Researcher: The target is a DNA-binding protein: MHSPCRSRAMVAVLNPLALTERLRVPDRTILSPSAMAGLLDLSQQELAELAGVHRNSLRVHPESPRVQDLLRNLSRLLVAMAQIQPDERQLVFHLKNTPIPAFEFATLLEVVKQGRTDDALTYLRTVAAGAAG

The starting nanobody, numbered sequentially along its chain, is: QVQLQESGGGLVQAGGSLRLSCAASGITISDYFIAWYRQTPGKQRERIAIIFSPDKIKYVDSVKGRFTISRDDAKNTMYLQMNSLIPEDTAVYYCNLQGMDGVFGPFFWGRGTQVTVSS

Modeller: All structures and binding effects here come from computation rather than measurement.

Researcher: What happens with K56->I in the binder's CDR2, plus F104->T and F107->N in CDR3?

Modeller: The starting design has no reliable pose, so these residues have no known partners. The mutant is predicted to bind worse. Its placement is also uncertain, and no single mutation can be blamed.

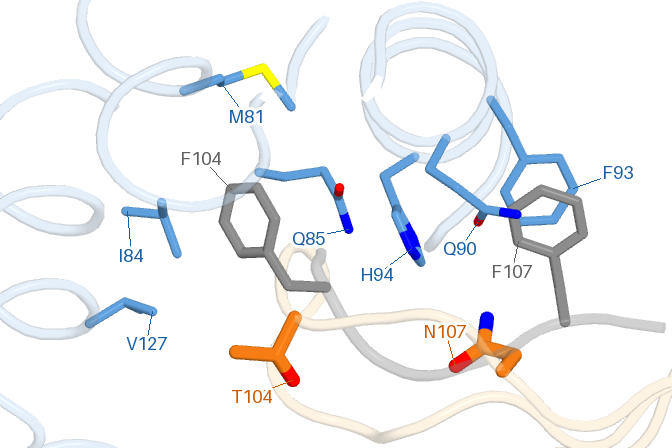
Binder F104->T and F107->N with target M81, I84, F93 and H94, showing old side chains in gray, new ones in orange and target residues in blue. Only one of the repeated predictions is pictured each time, with dashes for its possible hydrogen bonds; the text counts only contacts that most of the models share.

Researcher: And K56->T alone?

Modeller: The lysine's contacts are unknown. Replacing it is expected to hurt. Threonine is shorter and uncharged, but without a dependable pose I can't say which difference matters.

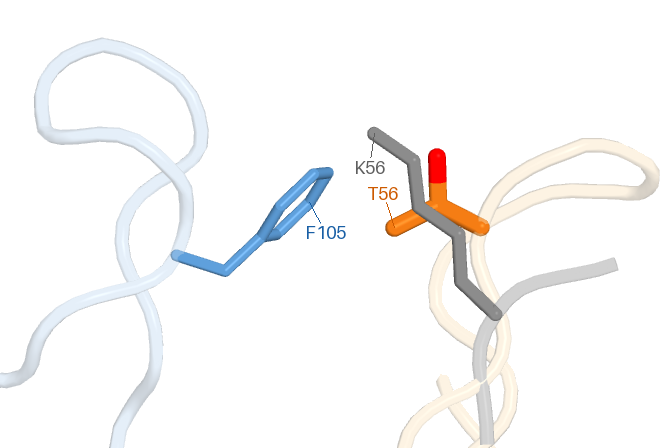
Binder K56->T with target F105.

Researcher: What about F104->R?

Modeller: This phenylalanine can't be placed against the target either. Trading its ring for a positive charge is computed to be about neutral. The pose stays unresolved, and the starting design remains the running best.

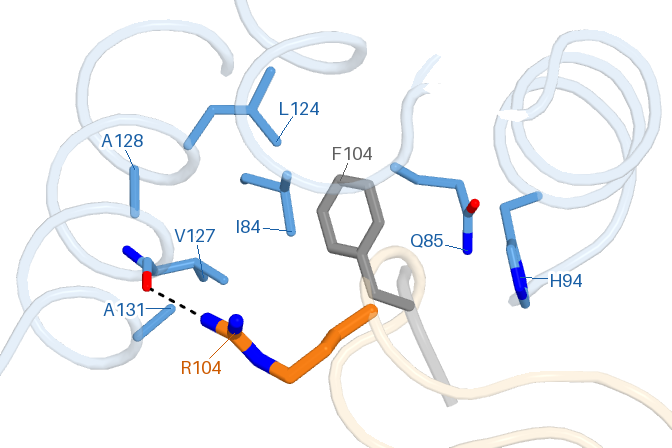
Binder F104->R with target I84, Q85, H94 and L124.

Researcher: How does F33->W in CDR1 fare?

Modeller: F33 has no established partner. The mutant is predicted to bind better and becomes the running best. A credible pose appears, with W33 against target loop residues P99 and P101. Prolines stack well on aromatic faces, and the broader indole probably covers them more fully.

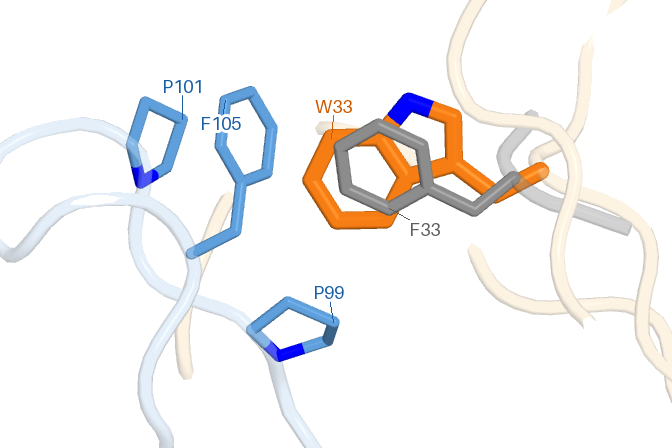
Binder F33->W with target P99, P101 and F105.

Researcher: In CDR2, F52 rests on target P99 and F105. What does F52->L do?

Modeller: It is expected to help greatly, and it is carried forward. Leucine touches the same residues, so the contacts alone don't explain the gain. Perhaps a smaller, nonplanar hydrophobic side chain fits that loop more comfortably.

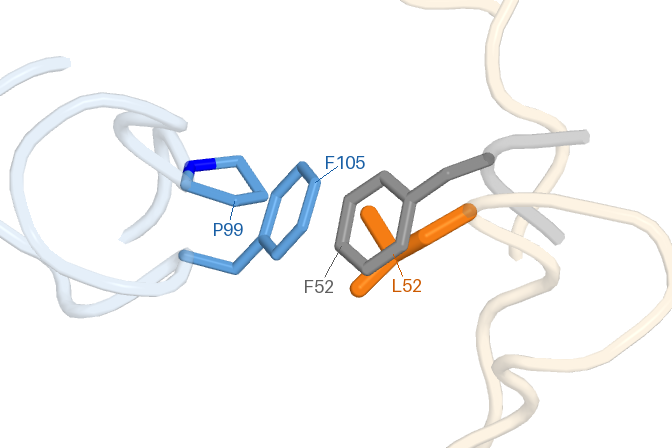
Binder F52->L with target P99 and F105.

Researcher: Binder F107 lies against Q90, F93 and H94 on a target helix. What about F107->Y?

Modeller: That is computed to be favorable and joins the running best. Tyrosine keeps the same partners. Its hydroxyl may suit the polar surroundings of target Q90 and H94 while the ring still meets F93, though no new hydrogen bond appears.

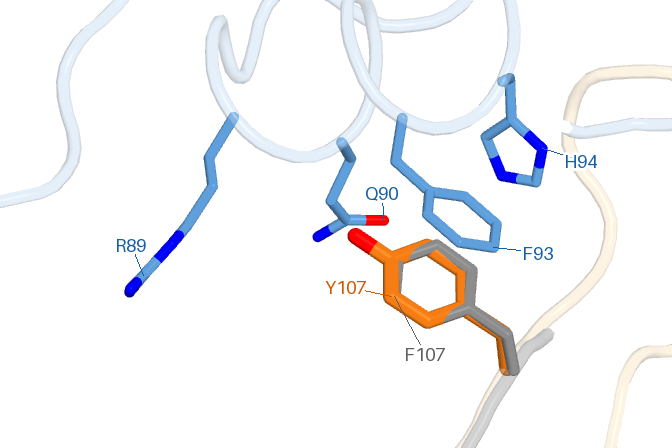
Binder F107->Y with target R89, Q90, F93 and H94.

Researcher: The backbone of G105 in CDR3 hydrogen-bonds to target H94. How does G105->Y do?

Modeller: The mutant is predicted to bind much worse. Y105 only grazes H94, the hydrogen bond is gone, and binder framework residue Y37 loses its packing on target F93. A bulky ring probably keeps this stretch of backbone from approaching the helix.

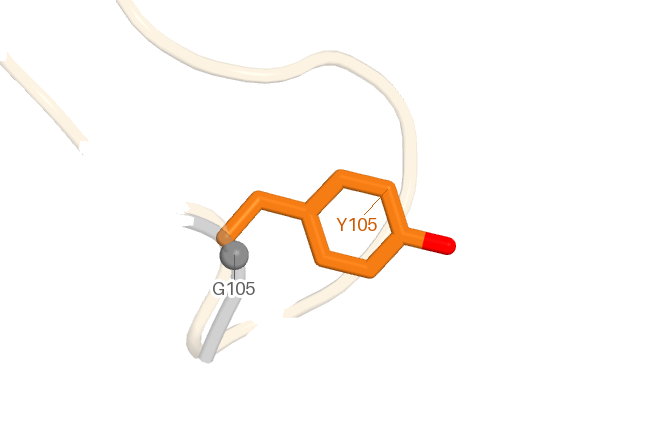
Binder G105->Y, with no target residue near enough to draw.

Researcher: Suppose I50->E in CDR2 comes with G102->Y and Y107->F in CDR3?

Modeller: I50 brushes target P99, G102 brushes T98 and Y123, and Y107 sits on Q90, F93 and H94. The combination is expected to hurt badly, and the pose becomes unreliable. It undoes the favorable tyrosine, but a charge near the proline or bulk at 102 could also contribute.

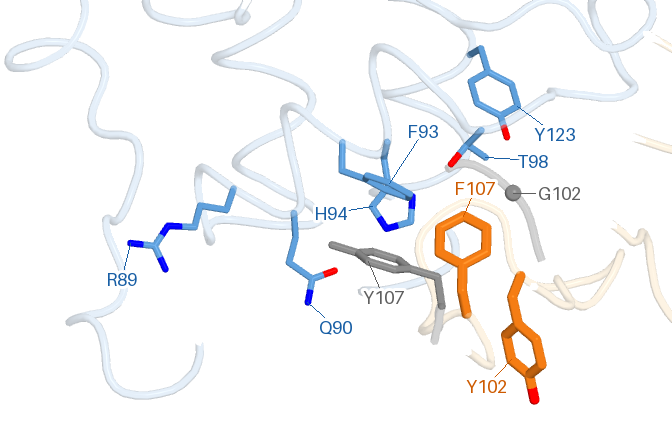
Binder Y107->F and G102->Y with target Q90, F93, H94, T98 and Y123.

Researcher: What about Q98->L, F104->D and G105->A, all in CDR3?

Modeller: Binder Q98 contacts target F93 and T98, hydrogen-bonding to the latter. F104 lies on target M81, I84 and Q85, and G105 makes its backbone bond to H94. This mutant is predicted to bind better and becomes the running best.

L98 keeps the packing without the hydrogen bond, D104 retains only I84, and A105 preserves the bond to H94. Binder Y37 trades its contact with target F93 for a hydrogen bond to N97, while binder V103 loses target L108. Leucine plausibly suits the nonpolar F93 ring, and alanine seems small enough to leave the backbone in place, but the credit can't be divided.

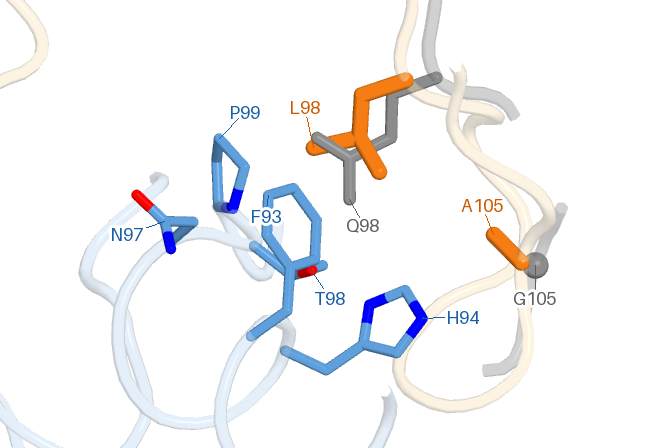
Binder Q98->L and G105->A with target F93, H94, N97 and T98.

Researcher: How about W33->R, I50->V and Y107->D?

Modeller: W33 now covers target P99, P101 and F105, I50 skims P99, and Y107 rests on Q90, F93 and H94. Together the mutations are computed to be highly unfavorable, leaving no trustworthy pose. Replacing packed aromatic rings with charges is a likely cause, although none of the mutations is isolated.

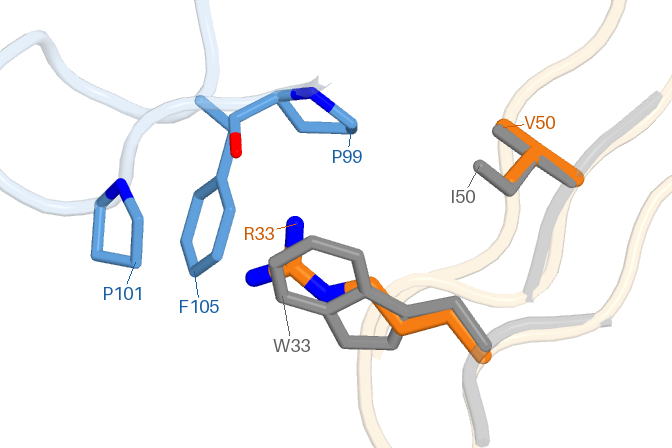
Binder W33->R and I50->V, laid onto the earlier design's pose, with target P99, P101 and F105.

Researcher: S53 in CDR2 has no consistent contact with the target. What does S53->T do?

Modeller: It is expected to hurt a great deal. Threonine makes no lasting contact either, so the interface offers no explanation. Its branched side chain might disturb the shape of CDR2 next to L52.

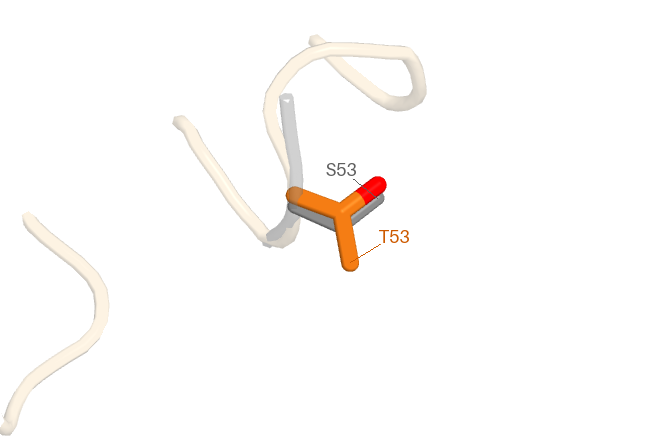
Binder S53->T, with the old binder laid onto the new pose and no target residue near enough to draw.

Researcher: Binder D104 touches target I84. What about D104->E?

Modeller: The mutant is predicted to bind far worse, and it can't be placed with confidence. The charge is unchanged, so the extra methylene may upset the local geometry. It can't be a simple size limit, since phenylalanine occupied this position earlier.

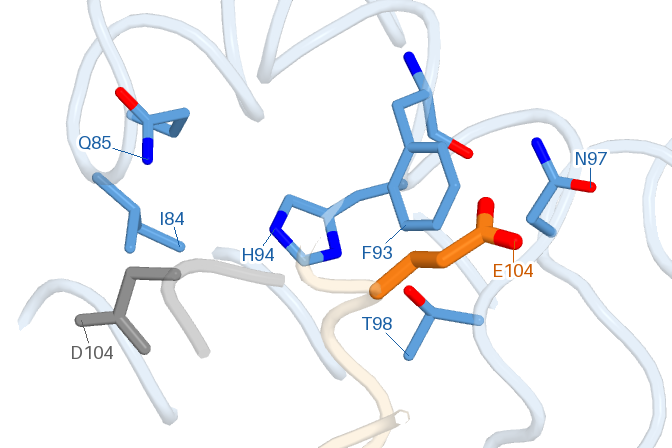
Binder D104->E, laid onto the earlier design's pose, with target I84, Q85 and H94.

Researcher: And G102->R, V103->A and D104->H together?

Modeller: G102 lightly touches target H94, T98 and Y123. V103 nestles among M81, I84, H94 and L124, with a backbone hydrogen bond to H94, and D104 meets I84. The set is computed to be strongly unfavorable. All the new residues make only glancing contacts, and the backbone bond at 103 disappears. Alanine probably underfills the hydrophobic patch, though its neighbors may share the blame.

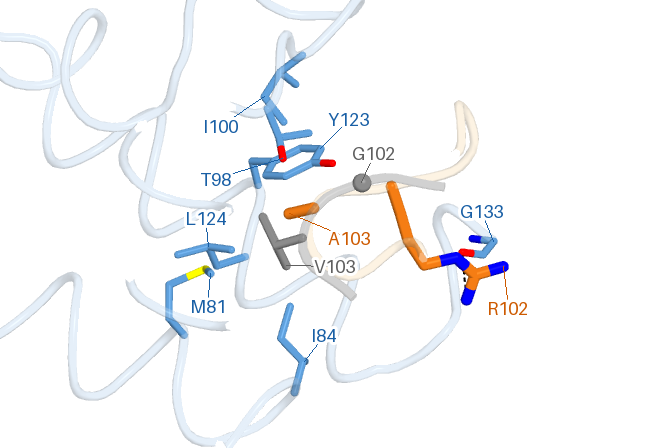
Binder V103->A and G102->R with target M81, I84, T98, Y123 and L124.

Researcher: What comes of L52->F, G102->M and Y107->Q?

Modeller: L52 sits on target P99 and F105, G102 skims H94, T98 and Y123, and Y107 covers Q90, F93 and H94. These mutations are expected to hurt severely, and no convincing pose remains. Restoring F52 reverses a large predicted gain, and glutamine removes the ring beside target F93. The methionine's part is unclear.

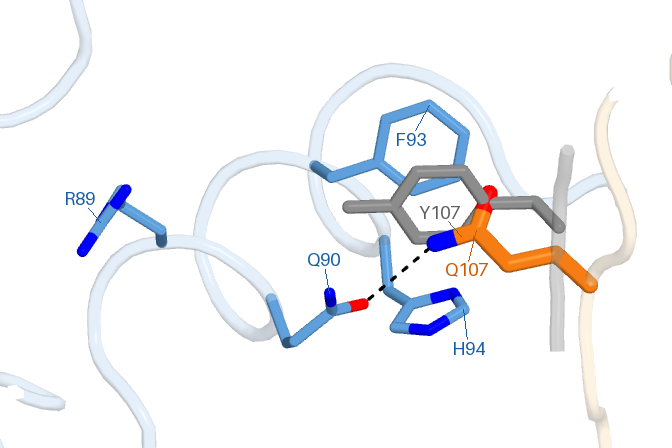
Binder Y107->Q with target R89, Q90, F93 and H94.

Researcher: How do I50->L, G102->N and V103->F fare?

Modeller: I50 and G102 touch the target only lightly, while V103 occupies the patch formed by M81, I84, H94 and L124. The mutant is predicted to bind worse. L50 and N102 stay marginal, but F103 additionally reaches target T98, I100, L108 and Y123, and adds a backbone bond to Q85. Meanwhile, binder W33 loses target P101 and D104 loses I84. The larger ring may shift the binder, gaining contacts locally at a cost elsewhere, but its effect isn't isolated.

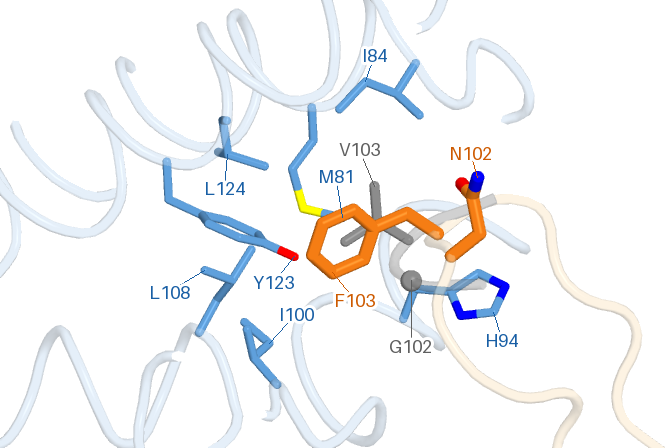
Binder V103->F and G102->N with target M81, I84, H94, L108, Y123 and L124.

Researcher: What about D104->I, at the contact with target I84?

Modeller: Predicted binding is about the same, so the running best keeps D104. Isoleucine still meets I84, while binder V103 gains a backbone bond to target Q85 and loses L124. Negative charge appears unnecessary here. Both aspartate and isoleucine branch closer to the backbone than glutamate, so shape may matter more.

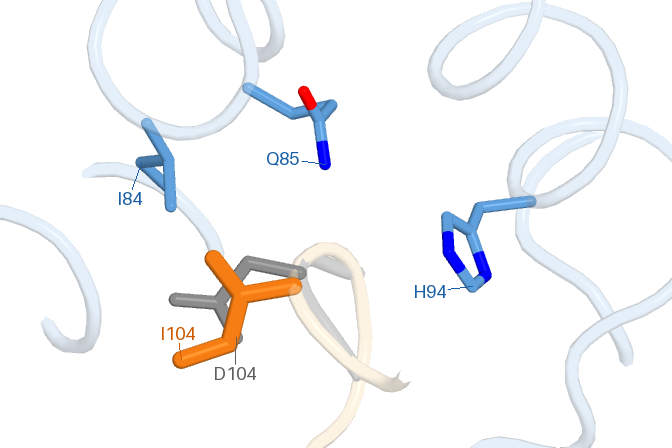
Binder D104->I with target I84, Q85 and H94.

Researcher: And L52->N, G102->A and V103->T?

Modeller: L52 and V103 lie on their largely hydrophobic target patches, and G102 brushes H94, T98 and Y123. The combination is computed to be very unfavorable, with the pose left uncertain. Asparagine and threonine roughly preserve size but add polar groups, which are probably costly to bury. Losing glycine's flexibility could matter too.

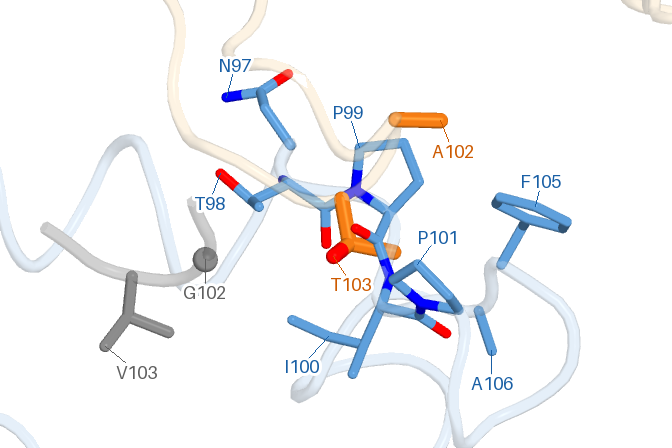
Binder V103->T and G102->A, laid onto the earlier design's pose, with target T98, P99, I100 and P101.

Researcher: Y107 lies on target Q90, F93 and H94. What does Y107->W do?

Modeller: It is expected to hurt substantially, and the binder no longer has a reliable placement. This site accommodates phenylalanine and favors tyrosine, so the wider indole may not fit against the helix.

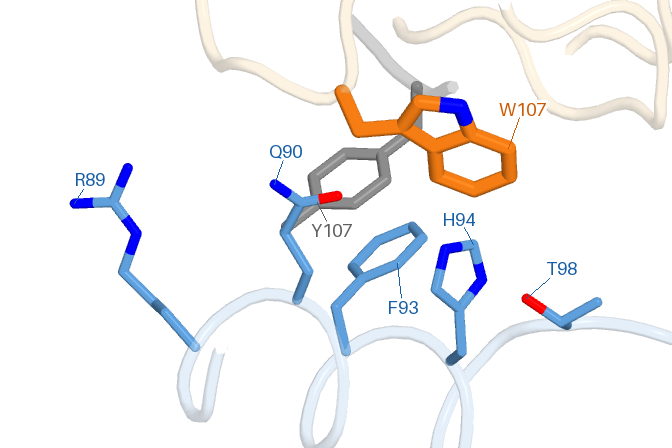
Binder Y107->W, laid onto the earlier design's pose, with target R89, Q90, F93 and H94.

Researcher: Which design is best overall?

Modeller: The one carrying F33->W, F52->L, Q98->L, F104->D, G105->A and F107->Y. It is predicted to bind far better than the start, with a confidently modelled interface: QVQLQESGGGLVQAGGSLRLSCAASGITISDYWIAWYRQTPGKQRERIAIILSPDKIKYVDSVKGRFTISRDDAKNTMYLQMNSLIPEDTAVYYCNLLGMDGVDAPYFWGRGTQVTVSS

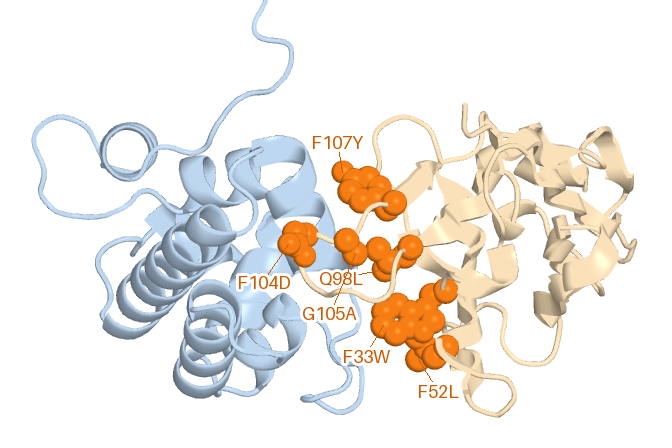
The final complex, with the target pale blue, the binder pale orange and side chains that differ from the start as orange spheres.

Researcher: What does this target want from a binder?

Modeller: The predictions favor nonpolar side chains of well-matched size. On the target loop bearing P99, P101 and F105, that means a broad aromatic at binder 33 and leucine at 52, with K56 also resting on target F105. Around target F93, they favor tyrosine at binder 107, accompanied by L98 and framework W109.

Binder V103 fills the patch at target M81, I84 and L124. Its backbone and that of A105 hydrogen-bond to target H94, and 105 should stay small. Position 104 accepts aspartate or isoleucine. In the framework, Y37 bonds to target N97, R47 to the backbone of N97, and Q44 to the backbone of D41.

The predictions argue against threonine at binder 53 or 56, glutamate at 104, tyrosine at 105 and tryptophan at 107. Replacing G102 or putting polar residues at 33, 52, 103 or 107 also looks risky, though that evidence comes only from combined mutations.